Designing an antibody Fv against an archaeal HEPN domain protein

The target is a HEPN domain-containing protein from Archaea. Its site is a largely helical surface where acidic side chains lie beside lysines and exposed hydrophobic residues.

The target sequence, possibly one domain of the protein: MRTDVMARDYLRRAASRLLDANSALSRGDCPEVVRYSQECVELSLKACLRAVGVEYPKVHDVGDLLLVSLDRFPGWFKEVASKLAEISRSLAEKRSPAMYGLELLGKPPSELFGFDEAKEAYEEAVFTHNVAKRFIEEFLGQ

The starting Fv: VH: EVQLQQSGPELVKPGASVKVSCKASGYTLDDYSAYWVKQNHGESLEWIAYIFAFSGLTFYNQKFQGKATVTLDKSSSTAFMHLNSLTSEDSAVYYCARTHLSSVFWGQGTLVTVSA VL: QAVVTQESALTTSPGETVTLTCRSSTGDVKKNYDANWVQEKPDHLFSGLIGVKNKREPGVPARFSGSLTGDKAVLTITGAQTEDEAIYFCALTTMKTKVFGGGTKLTVL

All structures and binding effects here are computed predictions, not measurements. Numbering runs sequentially along each chain rather than following an antibody scheme.

We begin with heavy-chain Y50N and L57T, both in CDR-H2, and the pair is predicted to be severely damaging. The tyrosine rests against target Lys119 and hydrogen-bonds to Glu123, while the leucine covers target Leu25 and Ser26. Shorter polar replacements may fail to reach these partners, but the mutant cannot be placed reliably on the target, so its contacts are unknown.

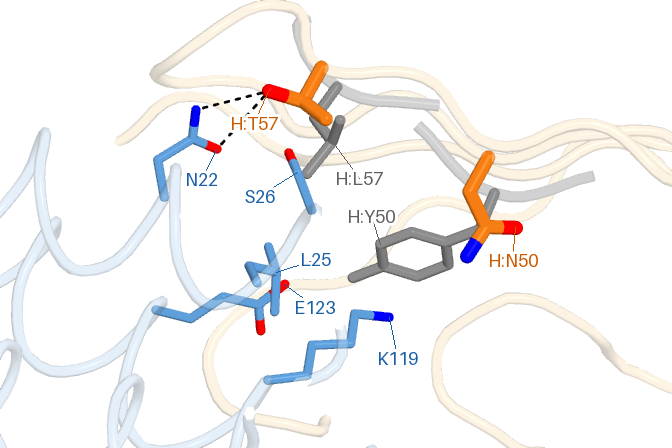
Heavy-chain Y50N and L57T near target Leu25, Ser26, Lys119 and Glu123, with old side chains gray, new ones orange and target residues blue. These views use one predicted model apiece and draw its polar contacts as dashes; some don't hold up in repeat predictions, and the text doesn't count them.

Heavy-chain D30F, F52V and F59D with light-chain K53Y are predicted to be highly damaging relative to the start. The original phenylalanines lie against target Leu25, Phe115 and Tyr122, among others, and the lysine forms a salt bridge with target Glu117. No dependable complex emerges, plausibly because aromatic packing and a charge pair are removed together.

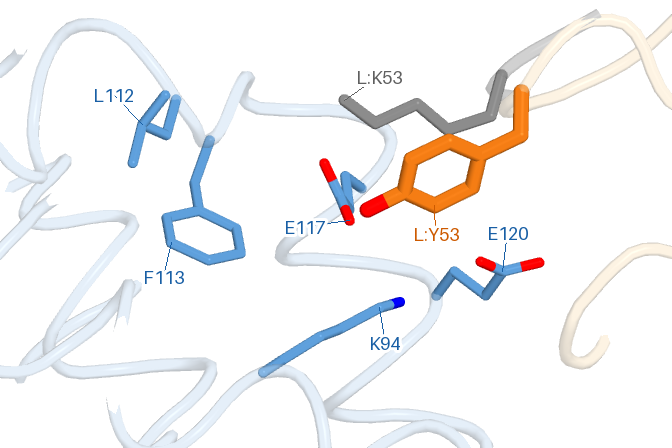
Light-chain K53Y near target Leu112, Glu117 and Glu120.

The next mutant combines heavy-chain L57S and L101N with light-chain D34R and T93N, and is predicted to be very damaging. In the start, heavy-chain Leu101 in CDR-H3 contacts target Lys83, Glu124 and Phe127. Light-chain Asp34 in CDR-L1 hydrogen-bonds to the backbone of target Phe115 and Asp116, despite the like charge of Asp116. Arginine might relieve that repulsion yet sacrifice the backbone bonds, though the new geometry is uncertain.

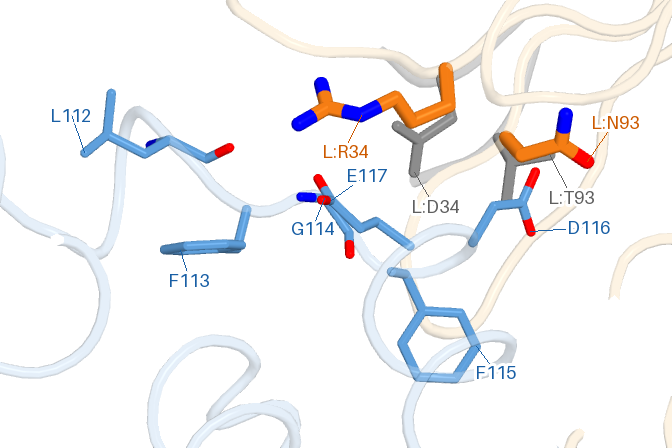
Light-chain D34R and T93N near target Gly114, Phe115 and Asp116.

For heavy-chain Y50Q with L101P, the prediction is again severely damaging. Glutamine can hydrogen-bond but lacks the ring that meets target Lys119, and proline may distort CDR-H3 beside target Phe127. Without a trustworthy structure, both explanations remain inferences.

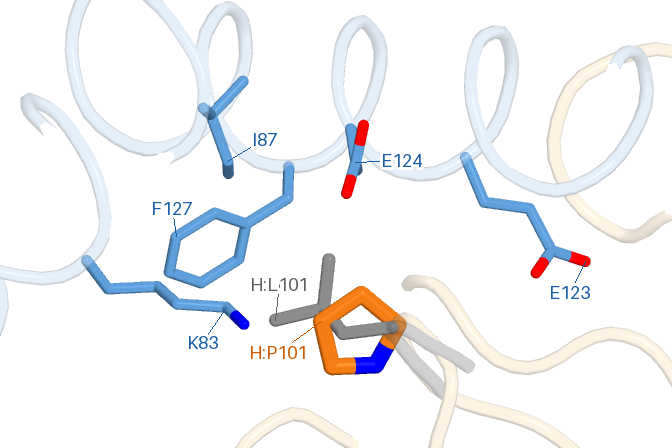
Heavy-chain L101P near target Lys83, Glu124 and Phe127.

Now take heavy-chain T99N and L101Y with light-chain D34H and T94H, a set predicted to be strongly damaging against the start. The threonines only graze target Glu123 and Phe115, respectively. Replacing the more engaged leucine and aspartate therefore seems the likelier cause, but the mutant's placement is unresolved.

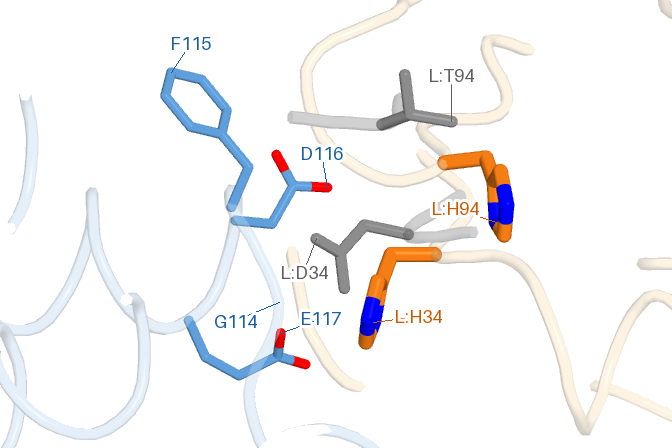
Light-chain D34H and T94H near target Gly114, Phe115 and Asp116.

Heavy-chain S55E and L101N, together with light-chain N36I and K53N, are also predicted to be highly damaging. The serine originally hydrogen-bonds to target Asn22, and the lysine pairs with target Glu117. No new contacts can be assigned, but adding a negative charge while removing a positive one probably suits this acidic site poorly.

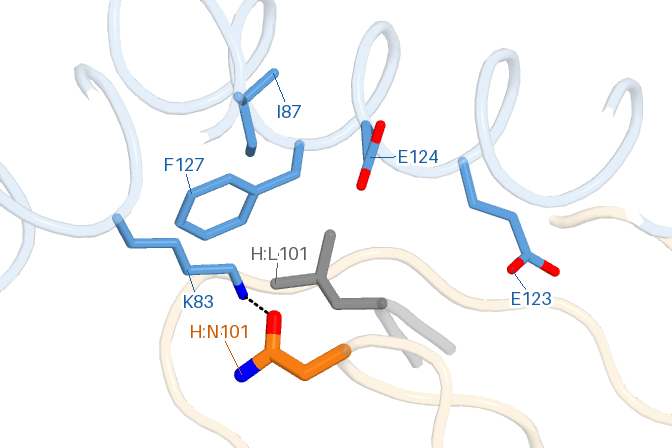
Heavy-chain L101N near target Lys83, Glu124 and Phe127.

Combining heavy-chain D30K, Y50W and S102N with light-chain V52R is predicted to be severely damaging. In the start, the aspartate hydrogen-bonds to target Asn130, the serine to target Glu120, and the valine fits against target Asp116, Glu117 and Glu120. Extra positive charge does not yield a credible complex here, perhaps because the larger side chains crowd the interface.

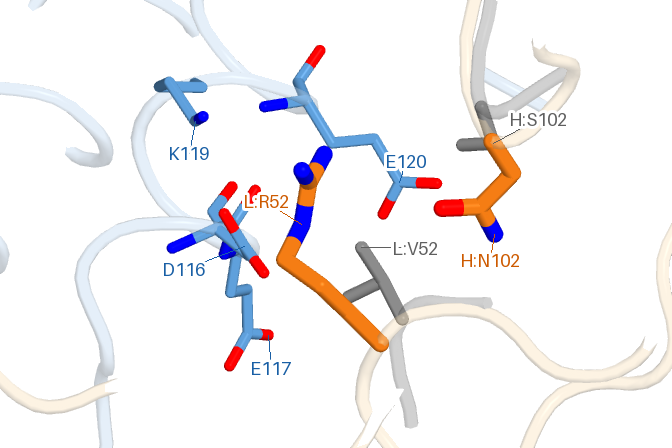
Light-chain V52R and heavy-chain S102N near target Asp116, Glu117 and Glu120.

Heavy-chain L29I, D30E, L57H and S102G come next, and are predicted to be damaging, though less drastically. The isoleucine gains packing against target Phe127, Asn130 and Val131, and the histidine exchanges contact with target Leu25 for Asn22. However, the hydrogen bonds to target Asn130 and Glu120 disappear, as does the one from heavy-chain Ser33 to target Glu123. These polar losses may outweigh the new packing. The start remains the best design so far.

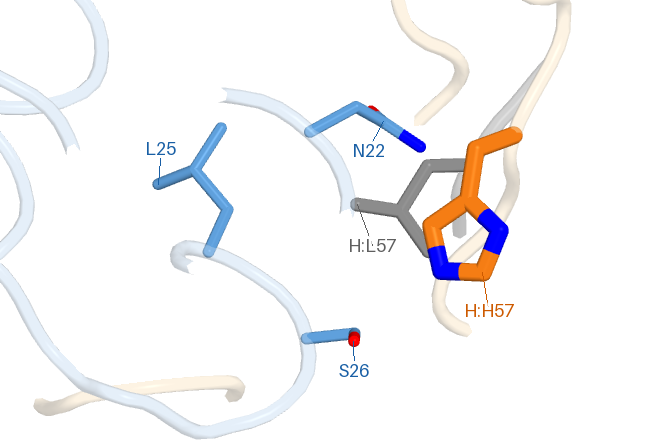
Heavy-chain L57H near target Asn22, Leu25 and Ser26.

Heavy-chain F54Y with L101K is predicted to be advantageous, and the Fv shifts on the target. Heavy-chain Phe54 in CDR-H2 lies against target Leu18 and Val126, whereas the tyrosine covers target Glu123, Val126 and Phe127 and hydrogen-bonds to Lys83. A ring with a hydroxyl seems well suited to a hydrophobic patch bordered by lysine. The new heavy-chain Lys101 only brushes target Glu86 and Glu120, although its charge may help.

Target Glu123 also changes partners. It loses its hydrogen bonds to heavy-chain Ser33 and Tyr50, and instead bonds to the backbone of heavy-chain Ala53, Tyr54 and Ser55 and to the side chain of that serine, which leaves target Asn22. Neither mutation can take sole credit, and both are carried forward in the best design so far.

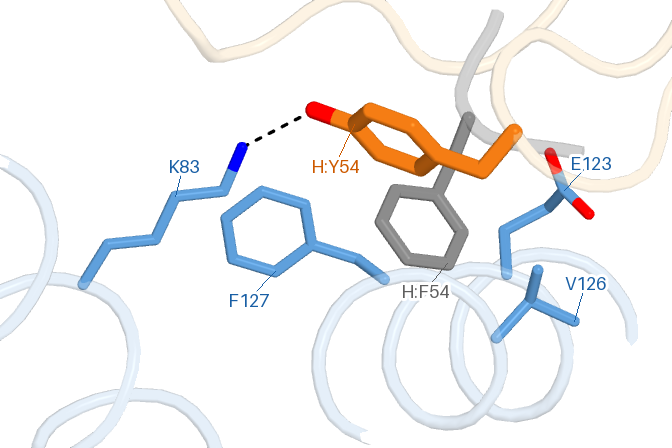
Heavy-chain F54Y near target Lys83, Glu123, Val126 and Phe127.

On this background, heavy-chain Y32D, Y50F, Y54G and F59V are predicted to be very damaging. Heavy-chain Tyr32, Tyr50 and Phe59 have little or no contact at this stage. Suspicion therefore falls on the glycine, which removes the ring lying over target Val126 and Phe127, though no reliable model confirms it.

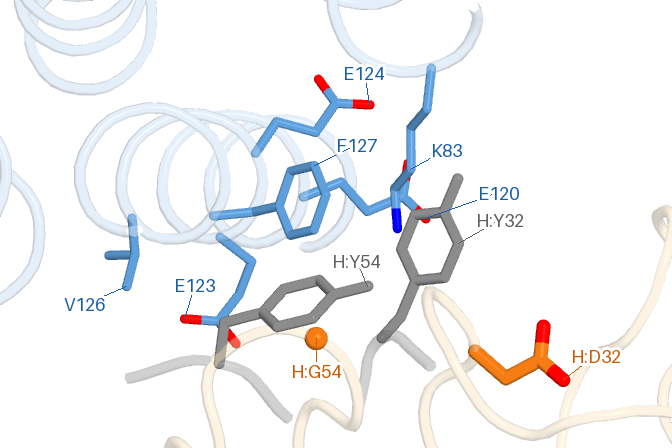
Heavy-chain Y54G and Y32D near target Lys83, Glu123, Val126 and Phe127.

Pairing heavy-chain Y32S with Y54W is predicted to be damaging. Heavy-chain position 32 makes no lasting contact before or after. Tryptophan keeps the backbone bond to target Glu123 and still covers Val126 and Phe127, but the bond to target Lys83 is gone, and heavy-chain Ser55 loses its packing against target Val126. This suggests that tyrosine offers something a larger ring does not.

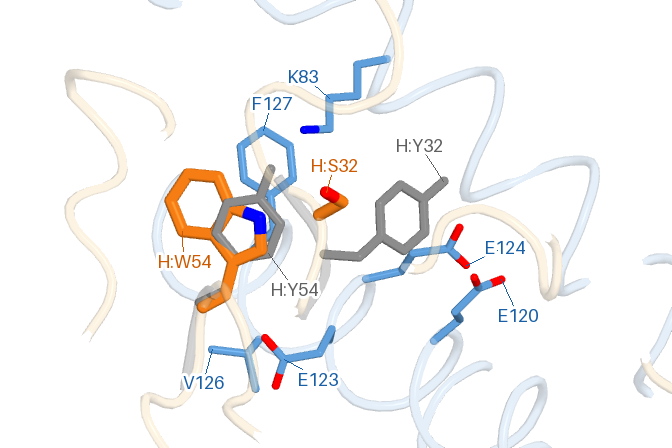
Heavy-chain Y54W and Y32S near target Lys83, Glu123, Val126 and Phe127.

Another mutant carries heavy-chain S55T and light-chain D34Y, T93V and M95Y, and the predicted effect is severely damaging. In the best design so far, light-chain Met95 in CDR-L3 nestles among target Leu25, Gly28, Phe115 and Lys119. A rigid ring may fit poorly where flexible methionine lies, and the aspartate that bonds to the target backbone is also removed. The resulting arrangement is uncertain.

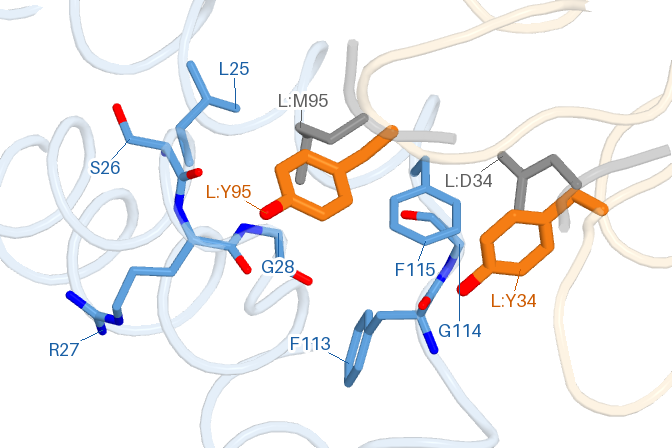
Light-chain M95Y and D34Y near target Leu25, Gly28, Gly114 and Phe115.

Heavy-chain L57R and F59L with light-chain Y33H and D34Y are likewise predicted to be highly damaging. The first three positions make only glancing contacts, whereas light-chain Asp34 holds the backbone of target Phe115 and Asp116. Its loss is a reasonable suspect, although there is no convincing complex to inspect.

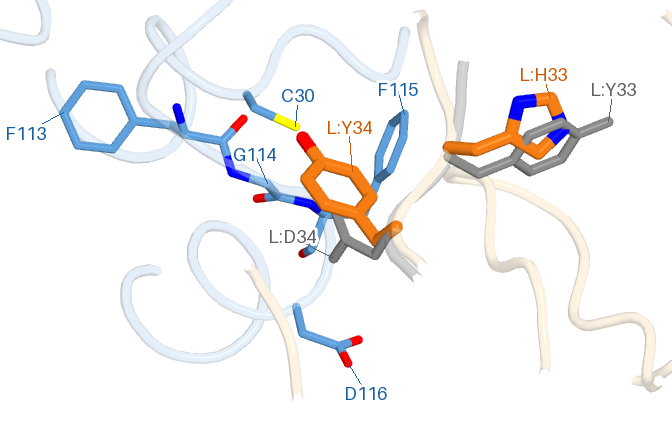
Light-chain D34Y and Y33H near target Gly114, Phe115 and Asp116.

Consider heavy-chain L29V and S102I with light-chain K53R and T93S, which are predicted to be advantageous. In CDR-H3, a serine that merely skims target Glu120 becomes an isoleucine resting against target Asp116 and Glu117. In CDR-L2, arginine keeps the lysine's salt bridge to target Glu117 and hydrogen bond to the Leu112 backbone, and adds packing against both residues. Light-chain Val52 also gains contact with target Glu117.

Heavy-chain Val29 and light-chain Ser93 make little or no contact, and light-chain Thr94 loses a backbone bond to target Lys119. A closer fit around target Glu117 plausibly explains the gain, but no mutation is isolated. All four join the best design so far.

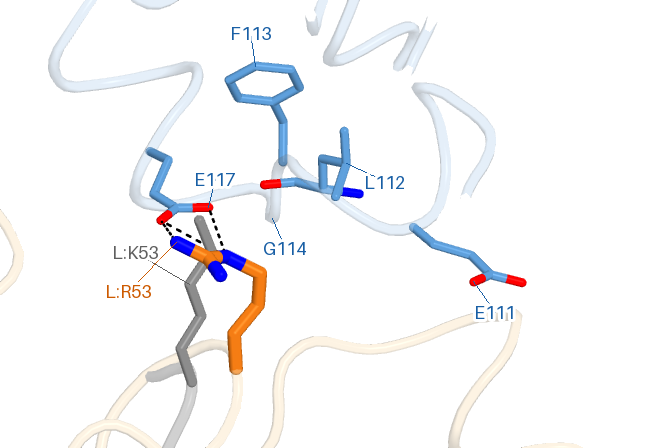
Light-chain K53R near target Leu112 and Glu117.

Against that design, heavy-chain S55T with light-chain Y33V is predicted to be strongly damaging. The serine bonds to target Glu123 through both backbone and side chain, while the tyrosine lightly touches target Phe115. Threonine's extra methyl group could disturb the snug CDR-H2 turn, or the tyrosine could support its own loop. The modelled complex is too uncertain to decide.

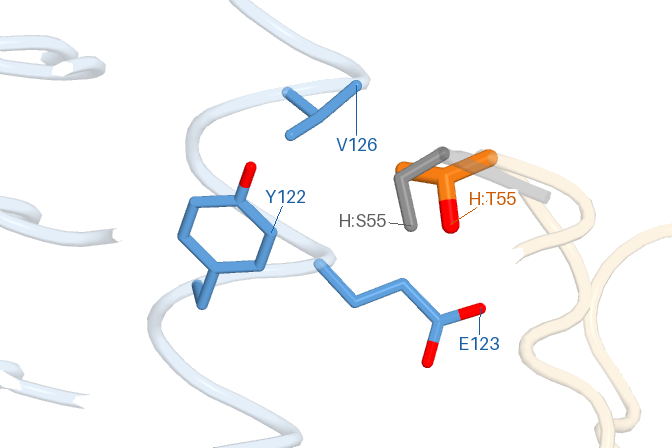
Heavy-chain S55T near target Tyr122, Glu123 and Val126.

Heavy-chain D30G and Y54H with light-chain Y33R and D34S are predicted to be severely damaging. Heavy-chain Asp30 and light-chain Tyr33 are peripheral. Histidine, however, offers less surface to target Val126 and Phe127, and serine may not reach the target backbone as aspartate does. Again, the new contacts cannot be established.

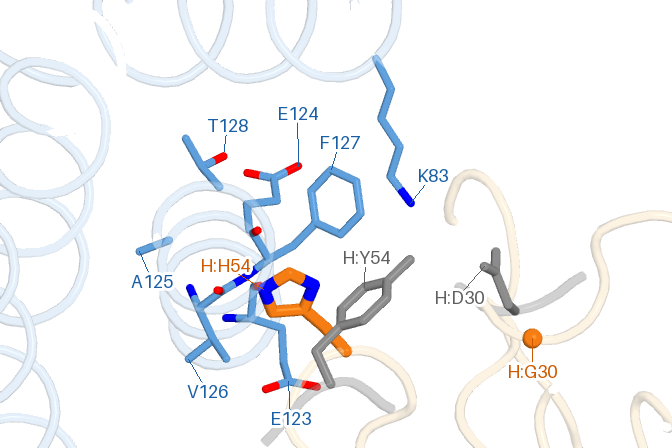
Heavy-chain Y54H and D30G near target Lys83, Glu123, Val126 and Phe127.

The best design overall thus carries heavy-chain L29V, F54Y, L101K and S102I with light-chain K53R and T93S. Its interface is modelled with confidence, and it is predicted to bind better than the start.

Its sequence: VH: EVQLQQSGPELVKPGASVKVSCKASGYTVDDYSAYWVKQNHGESLEWIAYIFAYSGLTFYNQKFQGKATVTLDKSSSTAFMHLNSLTSEDSAVYYCARTHKISVFWGQGTLVTVSA VL: QAVVTQESALTTSPGETVTLTCRSSTGDVKKNYDANWVQEKPDHLFSGLIGVRNKREPGVPARFSGSLTGDKAVLTITGAQTEDEAIYFCALSTMKTKVFGGGTKLTVL

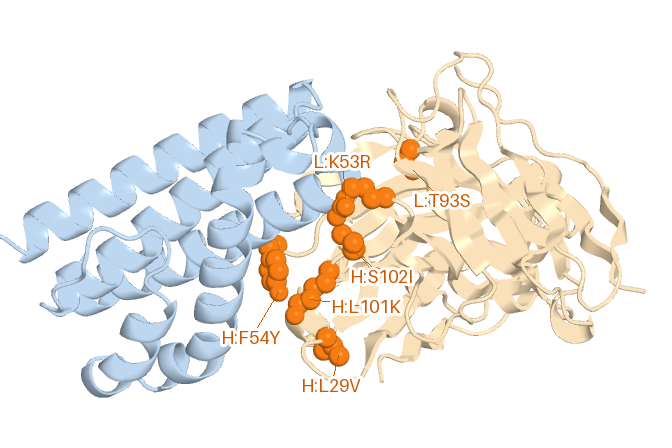
The whole final complex, with the target pale blue, the binder pale orange and side chains that differ from the start as orange spheres.

On the heavy chain, the predictions favor Tyr54, whose ring covers target Val126 and Phe127 while its hydroxyl reaches Lys83, and a small Ser55 that helps the CDR-H2 backbone hold target Glu123. Aromatic heavy-chain Tyr50 and Phe52 rest against target Lys119. Positive heavy-chain Lys101 forms a salt bridge with target Glu86 in the final model, and hydrophobic heavy-chain Ile102 lies against target Asp116 and Glu117.

On the light chain, they favor compact Val52 and positive Arg53 beside target Glu117. Flexible light-chain Met95 suits the patch around target Leu25 and Phe115, and light-chain Asp34 accepts hydrogen bonds from the target backbone despite the nearby negative charge.

The predictions argue against replacing heavy-chain Tyr50, Tyr54 or light-chain Asp34, enlarging heavy-chain Ser55, or adding positive charge without regard to fit. Since every mutant combines several mutations, these preferences are inferred from the combinations in which they appear.